# Editing a helical minibinder against steroid Delta-isomerase

The target is steroid Delta-isomerase from Pseudomonas putida, an enzyme that shifts a double bond in ketosteroids. Its binding site here combines hydrophobic strand residues, an aspartate among nonpolar side chains, and a rim of helices and loops offering hydrogen bonds.

Target sequence: MNLPTAQEVQGLMARYIELVDVGDIEAIVQMYADDATVEDPFGQPPIHGREQIAAFYRQGLGGGKVRACLTGPVRASHNGCGAMPFRVEMVWNGQPCALDVIDVMRFDEHGRIQTMQAYWSEVNLSVREPQ

Starting binder, 94 residues: SDEEDLARNAPLIEELGGMVYVSYKMQRLFATDPGRPSEKTLRLLRNELAAMEAAVAELSENTEQGRRAKAAFSEKAAELKALVARLEEGKRRR

Predicted complex (target, then binder):
């Protein structure tokens, strides 16, 4: 694939969320360029390269049952970039819980993720009230 | 039986998986500078640690699945314990 079009960016970023939802870590890692960087959360030092990225996803998703879904459309540029709002849902301390995130991605000329920045902090973590 | 042990462990493993996700995201959030976590955040993390330790203690070890799960989640609980201790120490010094 060449540098993705805006429509292709939408498809790639939606596919990424589907892979997070099912927890397919190897498939997620294959979406990244070999020398890609991840800033998650944005504001912490980036991690570099597929080996560190694989370890990052295993640490986050390897424990099991989270669900992820887009909460609005992917915004895509004509120069291979996109931003998307999504939610990760899990059970935490016996309660329904969610983390709201915006991912910003830039793709390379091979259609792989070159940079990823995830915007969130503890203020984006919500716990559903019990009744 | 093995079927009863697997059925007992399944919901514990699911709960632990969600707790591991949050624990790791919080480790990333506070990786280089503990910042000033709110008392609410510290309370939630302490409660998560207690819940993780309780769920790990309840896992049956009669199956290979249960033994592997107990070992893996005990390690994750230890990581969360270290995070909580670090955040509490940083708050006291500031």
């Amino acid at each position: 694939m060449n540098l993705p079009t805006a429509q292709e960016v939408q498809g790639l970023m939606a596919r990424y969320i589907e892979l997070v939802d099912v927890g397919d870590i190897e498939a997620i890692v294959q979406m990244y360029a070999d020398d890609a960087t991840v800033e998650d959360p944005f504001g912490q030092p980036p991690i570099h390269g597929r080996e560190q990225i694989a370890a990052f996803y295993r640490q986050g998703l390897g424990g099991g049952k989270v669900r992820a879904c887009l909460t609005g459309p992917v915004r895509a540029s004509h120069n291979g970039c996109g931003a998307m709002p999504f939610r990760v849902e899990m059970v935490w301390n016996g309660q329904p819980c969610a983390l709201d995130v915006i991912d910003v991605m830039r793709f390379d000329e091979h259609g792989r993720i070159q940079t990823m920045q995830a915007y969130w902090s503890e203020v984006n973590l919500s716990v559903r009230e019990p009744q | 039986s093995d079927e009863e042990d697997l059925a007992r462990n399944a919901p514990l493993i699911e709960e632990l998986g969600g707790m591991v996700y949050v624990s790791y995201k919080m480790q990333r959030l506070f990786a280089t500078d503990p910042g000033r976590p709110s008392e609410k955040t510290l309370r939630l993390l302490r409660n998560e640690l207690a819940a993780m330790e309780a769920a790990v203690a309840e896992l049956s070890e009669n199956t290979e699945q249960g033994r592997r799960a107990k070992a893996a989640f005990s390690e994750k609980a230890a990581e969360l314990k270290a995070l909580v201790a670090r955040l509490e120490e940083g708050k006291r010094r500031r």

All structures and binding effects below come from computation, not experiment.

At the start, binder helix 1 supplies most of the interface. Its Y21 lies against target V88, M90 and L99, while its K25 forms a salt bridge with target D40. Helix 2 meets target W92. Each step edits the parent, meaning the best binder so far.

## Step 1: L29Q

L29Q, in helix 1, is predicted to be slightly harmful, so the parent stays. Leucine rests against target P41, W120, S121 and E122. Glutamine adds a hydrogen bond to the E122 backbone but lets go of P41, and the new bond apparently does not quite repay the lost nonpolar contact.

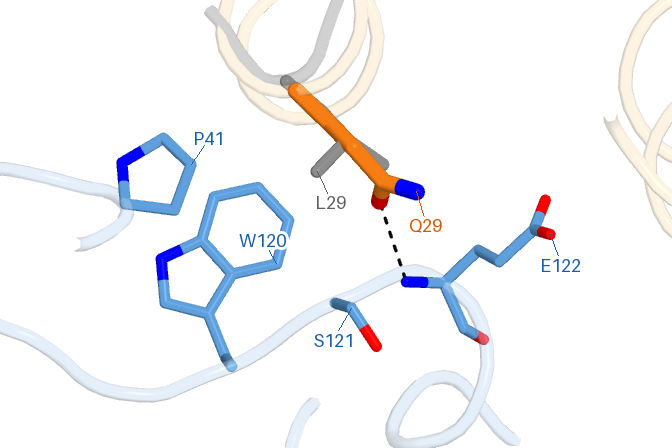
L29Q beside target P41, W120, S121 and E122, with the old side chain gray, the new one orange and target residues blue. Throughout, dashed lines are the polar contacts of just the one model drawn; only those that persist from model to model count as bonds in the text.

## Step 2: R28L

R28L, also in helix 1, leaves computed binding about level and is not kept. Both side chains touch target F56, but only arginine can donate a hydrogen bond to the target D40 backbone. That bond may be dispensable, or offset by new contacts such as binder K40 with target Q131.

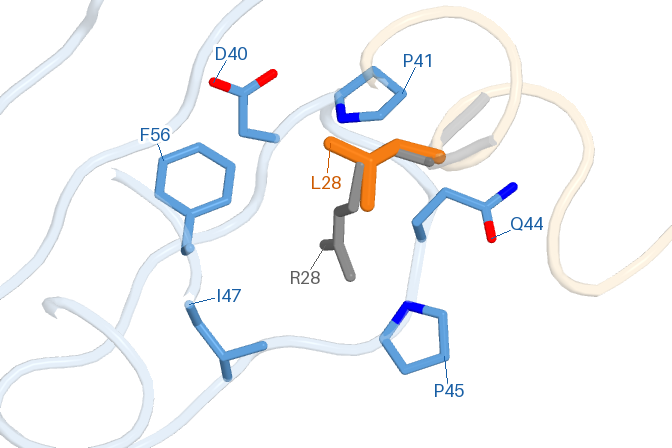
R28L with target D40, P41, Q44 and F56.

## Step 3: F73S

F73S, in helix 3, is predicted to be harmless but no improvement, so the parent stands. Phenylalanine only grazes target G63 and serine makes no lasting contact, which suggests there is little to lose here.

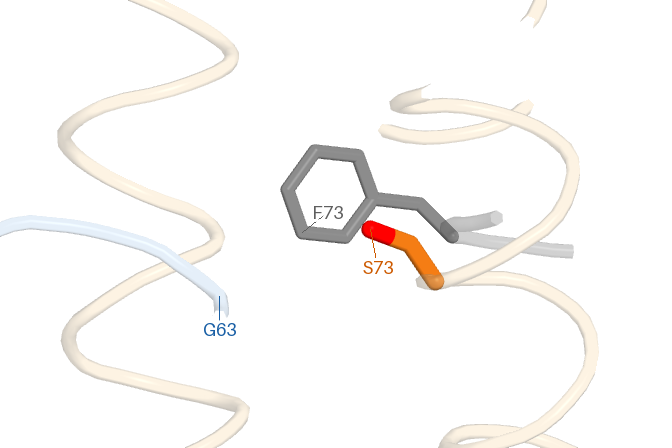
F73S near target G63.

## Step 4: E15Q

Computed binding goes up slightly with E15Q, which joins the parent. This helix 1 residue trades a hydrogen bond to the target G94 backbone for one to target N93. A neutral amide can both donate and accept hydrogen bonds, which may suit this loop better than a carboxylate.

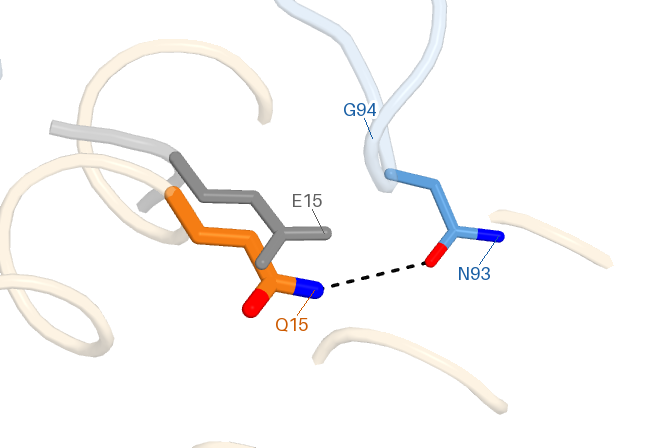
E15Q with target N93 and G94.

## Step 5: E14D, L44F and F73H

Together, E14D, L44F and F73H are predicted to improve binding, and all are carried forward. In helix 2, binder L44 touches only target W92, whereas the larger phenylalanine also reaches L125 and V127. In helix 1, D14 forms a salt bridge with target K65, where the parent's E14 has no stable contact. Binder position 73 has no firm contact either way. Broader hydrophobic coverage and the charge pair are both plausible causes, but neither is isolated.

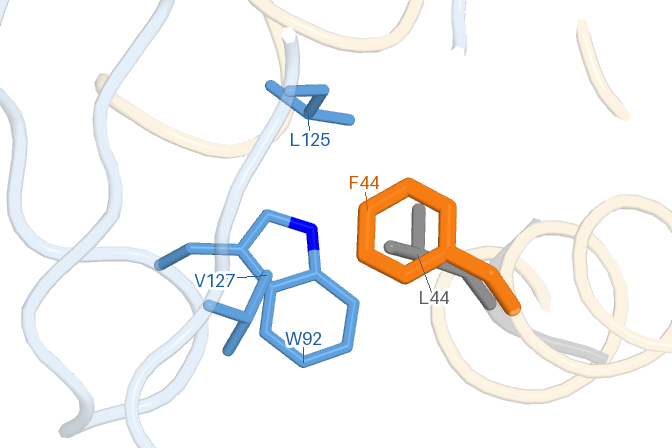
L44F against target W92, L125 and V127.

## Step 6: K25A

K25A is expected to hurt and is dropped. Lysine does double duty from helix 1: its hydrocarbon stem lies along target L99 and W120, and its charged tip pairs with D40. Alanine retains only W120, probably leaving that aspartate short of a partner in greasy surroundings.

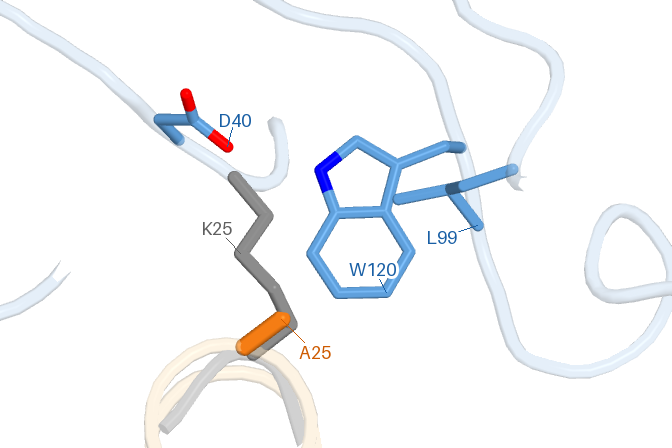
K25A with target D40, L99 and W120.

## Step 7: M19I

With M19I, in helix 1, computed binding goes down, so methionine stays. It contacts target W92 and N93, while isoleucine keeps only N93. Binder V22 and F44 also lose W92, suggesting that the shorter, branched side chain unsettles the whole cluster around this tryptophan.

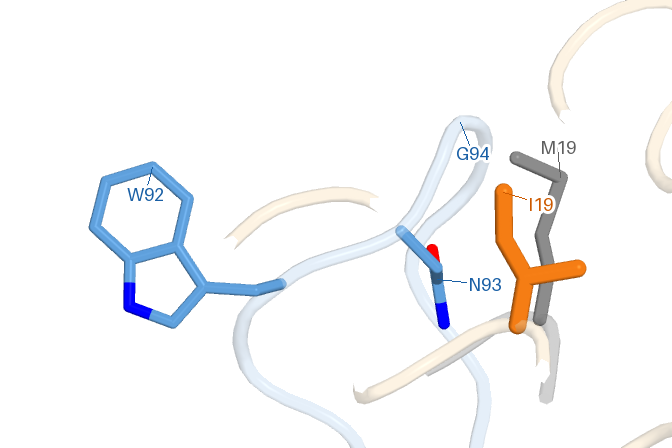
M19I beside target W92, N93 and G94.

## Step 8: F44W

F44W is predicted to be neutral, and the parent keeps phenylalanine. Tryptophan holds on to target V127 but gives up W92 and L125. Gains elsewhere, including binder Y21 against target L99, may compensate, but the bigger ring itself covers less of the patch.

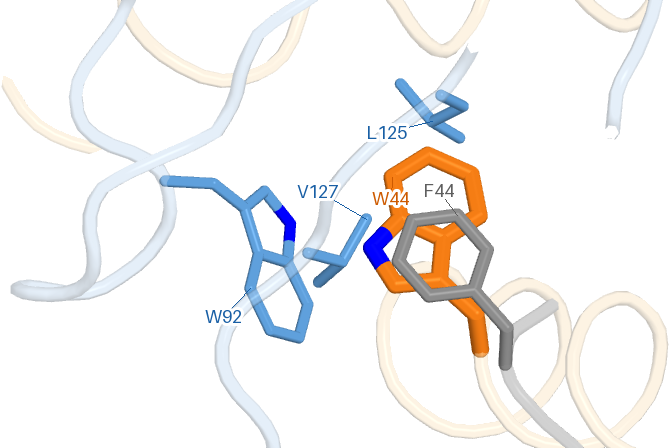
F44W with target W92, L125 and V127.

## Step 9: G18S, Y21F and A54D

The combination of G18S, Y21F and A54D is expected to help and becomes the parent. In helix 1, G18 hardly meets the target, whereas serine hydrogen-bonds to the target N93 backbone. Without its hydroxyl, the ring at binder position 21 keeps target V66, V88 and M90, leaves G60, and picks up L61 and L99.

A wholly nonpolar ring plausibly suits that pocket, and serine may anchor its rim, though their shares cannot be separated. Binder position 54, in helix 2, has no persistent target contact before or after.

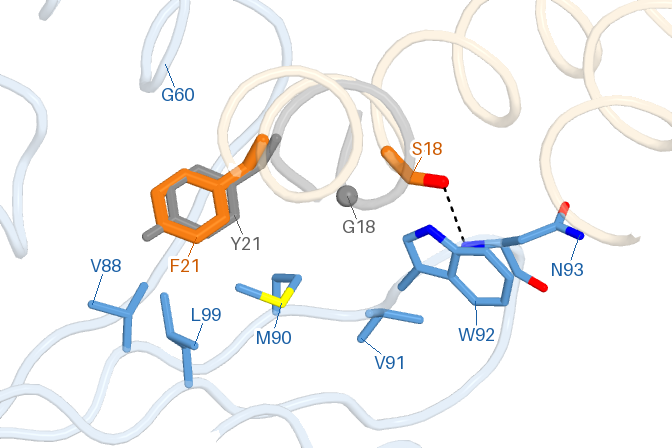
Y21F and G18S with target G60, V88, M90, N93 and L99.

## Step 10: Q15N, F21D and D33Y

Computed binding drops sharply with Q15N, F21D and D33Y, and none is kept. Binder N15 preserves the hydrogen bond to target N93, and loop position 33 loses only a faint touch on target Q44. Binder D21, however, abandons the hydrophobic pocket for a hydrogen bond to the target G63 backbone. F21D is the likeliest culprit, since a small charged group is costly to bury and cannot fill the ring's space.

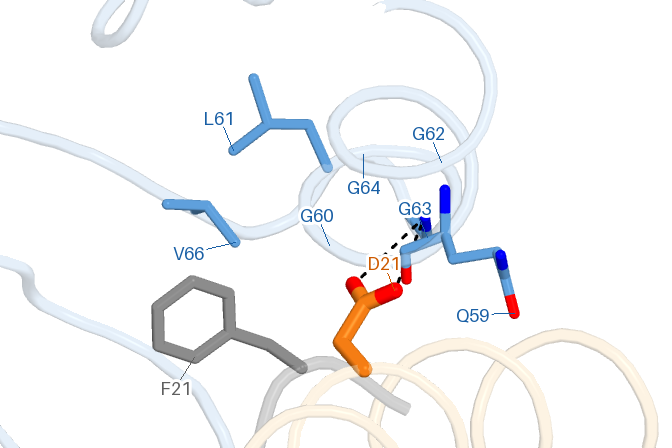
F21D among target G60, L61, G63 and V66.

## Step 11: Q15E, S18G and F21Y

Q15E, S18G and F21Y, all returns to starting residues, are predicted to impair binding, so the parent stays. Glycine gives up serine's bond to the target N93 backbone. Glutamate bonds to the backbone of target N93 and G94, and tyrosine keeps the pocket contacts while adding target G60. The direction agrees with steps 4 and 9, but the blame cannot be placed on one edit.

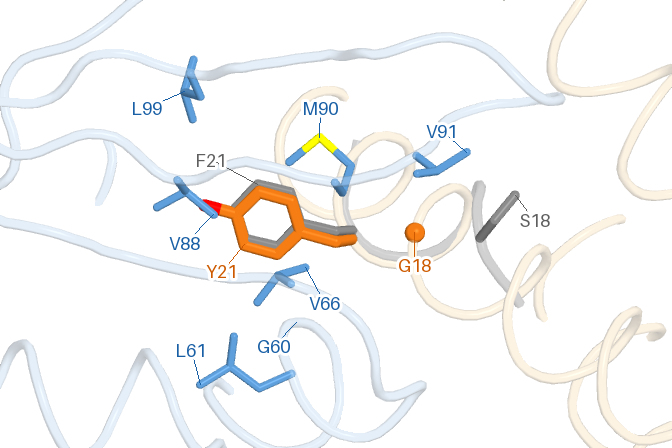
F21Y and S18G with target G60, L61, V66, V88, M90 and L99.

## Step 12: S18W, F30H and F44V

The set S18W, F30H and F44V is predicted to be harmful and is discarded. Binder W18 swaps the bond to target N93 for broad contact with V88, M90, W92 and C97. Binder F21 meanwhile loses target M90, perhaps crowded by the new ring. Valine at 44 reaches target V127 but no longer W92 or L125, and position 30, in helix 1, loses a marginal contact with target E122. The added bulk seems not to make up for the packing lost.

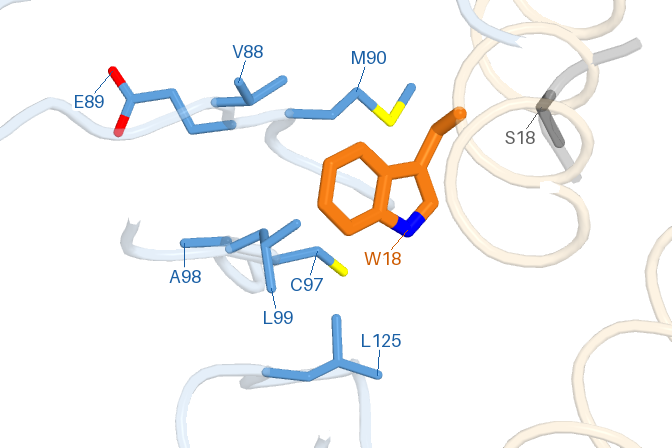
S18W against target V88, E89, M90, C97 and A98.

## Step 13: S18M, V20L and K25H

S18M, V20L and K25H, all in helix 1, are expected to hurt badly, leaving the parent in place. Histidine contacts target G60 and W120 but loses the D40 salt bridge and L99. Methionine exchanges the target N93 bond for contact with K65 and M90, and leucine leaves target G63 to skim Q59. Histidine is shorter than lysine and mostly uncharged, so the missing salt bridge is a reasonable suspect, as in step 6, although the other edits may add to the damage.

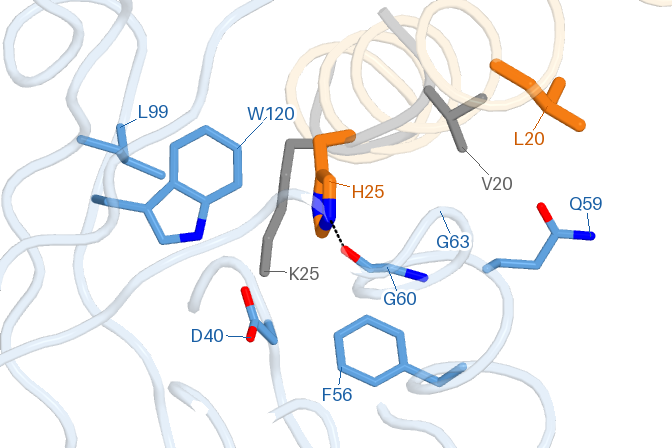
K25H and V20L with target D40, Q59, G60, G63, L99 and W120.

## Step 14: S18G, F21Y and M26F

Computed binding hardly moves with S18G, F21Y and M26F, and they are not adopted. Glycine again loses the target N93 bond, and tyrosine gains target G60 at the expense of L99. In helix 1, F26 settles against target E122 and L125, which methionine only brushes. Compared with step 11, either this packing or the retention of binder Q15 could explain the milder result.

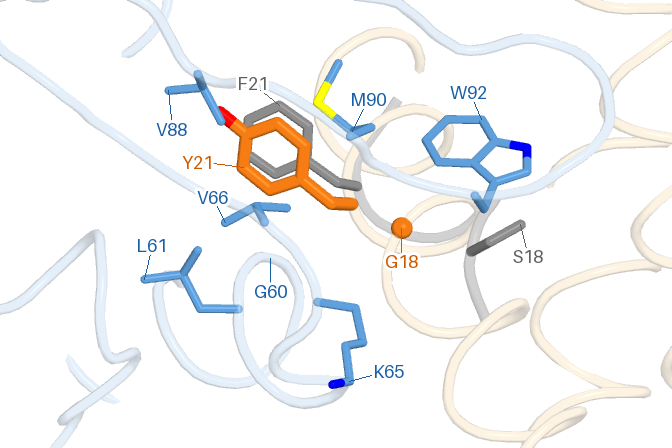
F21Y and S18G near target G60, K65, V66, M90 and W92.

## Step 15: Q15E, V22L and A55L

Q15E, V22L and A55L together are predicted to impair binding, so the parent is unchanged. In helix 1, leucine at 22 keeps target L125 but shifts from W92 to M90. Binder E15 bonds to the target N93 backbone, while binder S18 loses its own bond there. Position 55, in helix 2, has no steady contact either way. Disturbed bonding at the target loop is one possible cause.

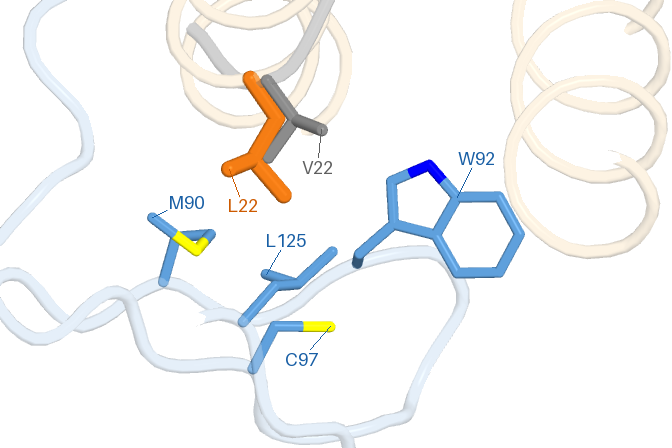
V22L with target M90, W92, C97 and L125.

## Step 16: V22L

On its own, V22L is predicted to be harmless, with no gain to justify keeping it. Leucine retains target W92 and L125 and adds M90 and C97, but binder K25 loses target L99 and binder E48 loses its hydrogen bond to target W92. This points to Q15E, A55L or the combination as the trouble in step 15, with Q15E fitting the evidence from step 4.

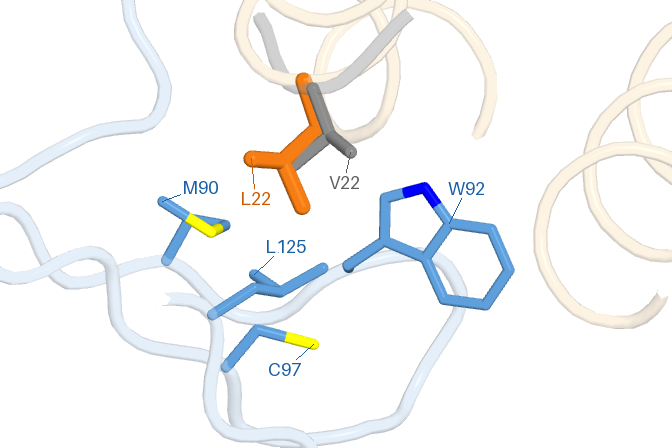
V22L as a single edit, beside target M90, W92, C97 and L125.

## Step 17: T32I, T41Y and E48D

With T32I, T41Y and E48D, computed binding goes down steeply, and the set is rejected. In the binder loop, isoleucine keeps the backbone hydrogen bond to target Q44 but cannot make threonine's side-chain bond. In helix 2, Y41 adds target L125 and a bond to the E122 backbone, while D48 contacts target W92 much as glutamate does.

These local changes do not explain so large a loss. Farther away, binder Q15 and S18 lose their bonds to target N93 and binder M19 loses target W92, so the binder may sit differently overall.

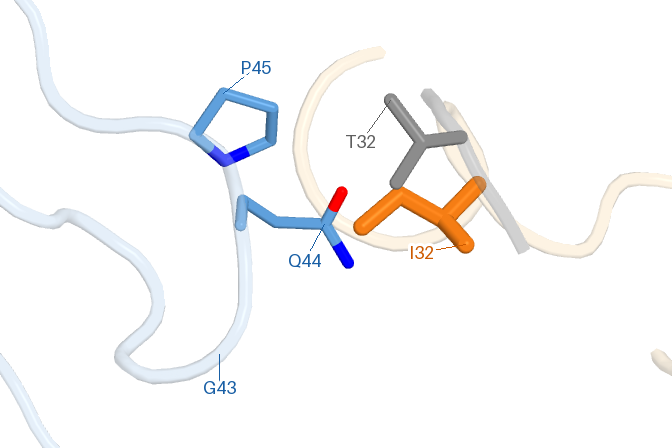
T32I with target G43, Q44 and P45.

## The resulting design

The best design is the parent made in step 9, carrying E14D, E15Q, G18S, Y21F, L44F, A54D and F73H. Its computed binding is far better than the starting binder's, and its interface is predicted with confidence.

Final sequence: SDEEDLARNAPLIDQLGSMVFVSYKMQRLFATDPGRPSEKTLRFLRNELAAMEDAVAELSENTEQGRRAKAAHSEKAAELKALVARLEEGKRRR

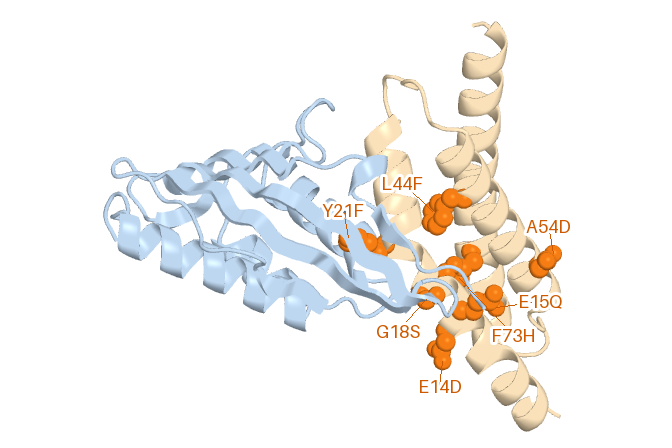
The final complex, with the target pale blue, the binder pale orange and side chains that differ from the start as orange spheres.

## What this target wants from a binder

The predictions favor a helix that places an aromatic ring at binder position 21 in the pocket of target L61, V66, V88, M90 and L99, with a lysine at 25 reaching target D40. The best design uses phenylalanine at 21, though tyrosine also fits.

Around target W92, L125 and V127, they favor methionine at binder 19, valine or leucine at 22, and an aromatic at 44. At the target N93 loop, they lean toward neutral hydrogen bonders, namely binder Q15 and, on less direct evidence, S18. Binder L29 is slightly preferred over glutamine, and binder T32, T41 and E48 are best retained until tested separately. Binder positions 28 and 73 tolerate the replacements tried.

The predictions argue against removing the lysine at 25, putting isoleucine at 19 or returning to glutamate at 15. Combined edits also cast doubt on a charge at 21, bulk at 18 and a small side chain at 44. Extra contacts are a poor guide by themselves, so check what each edit costs the rest of the interface.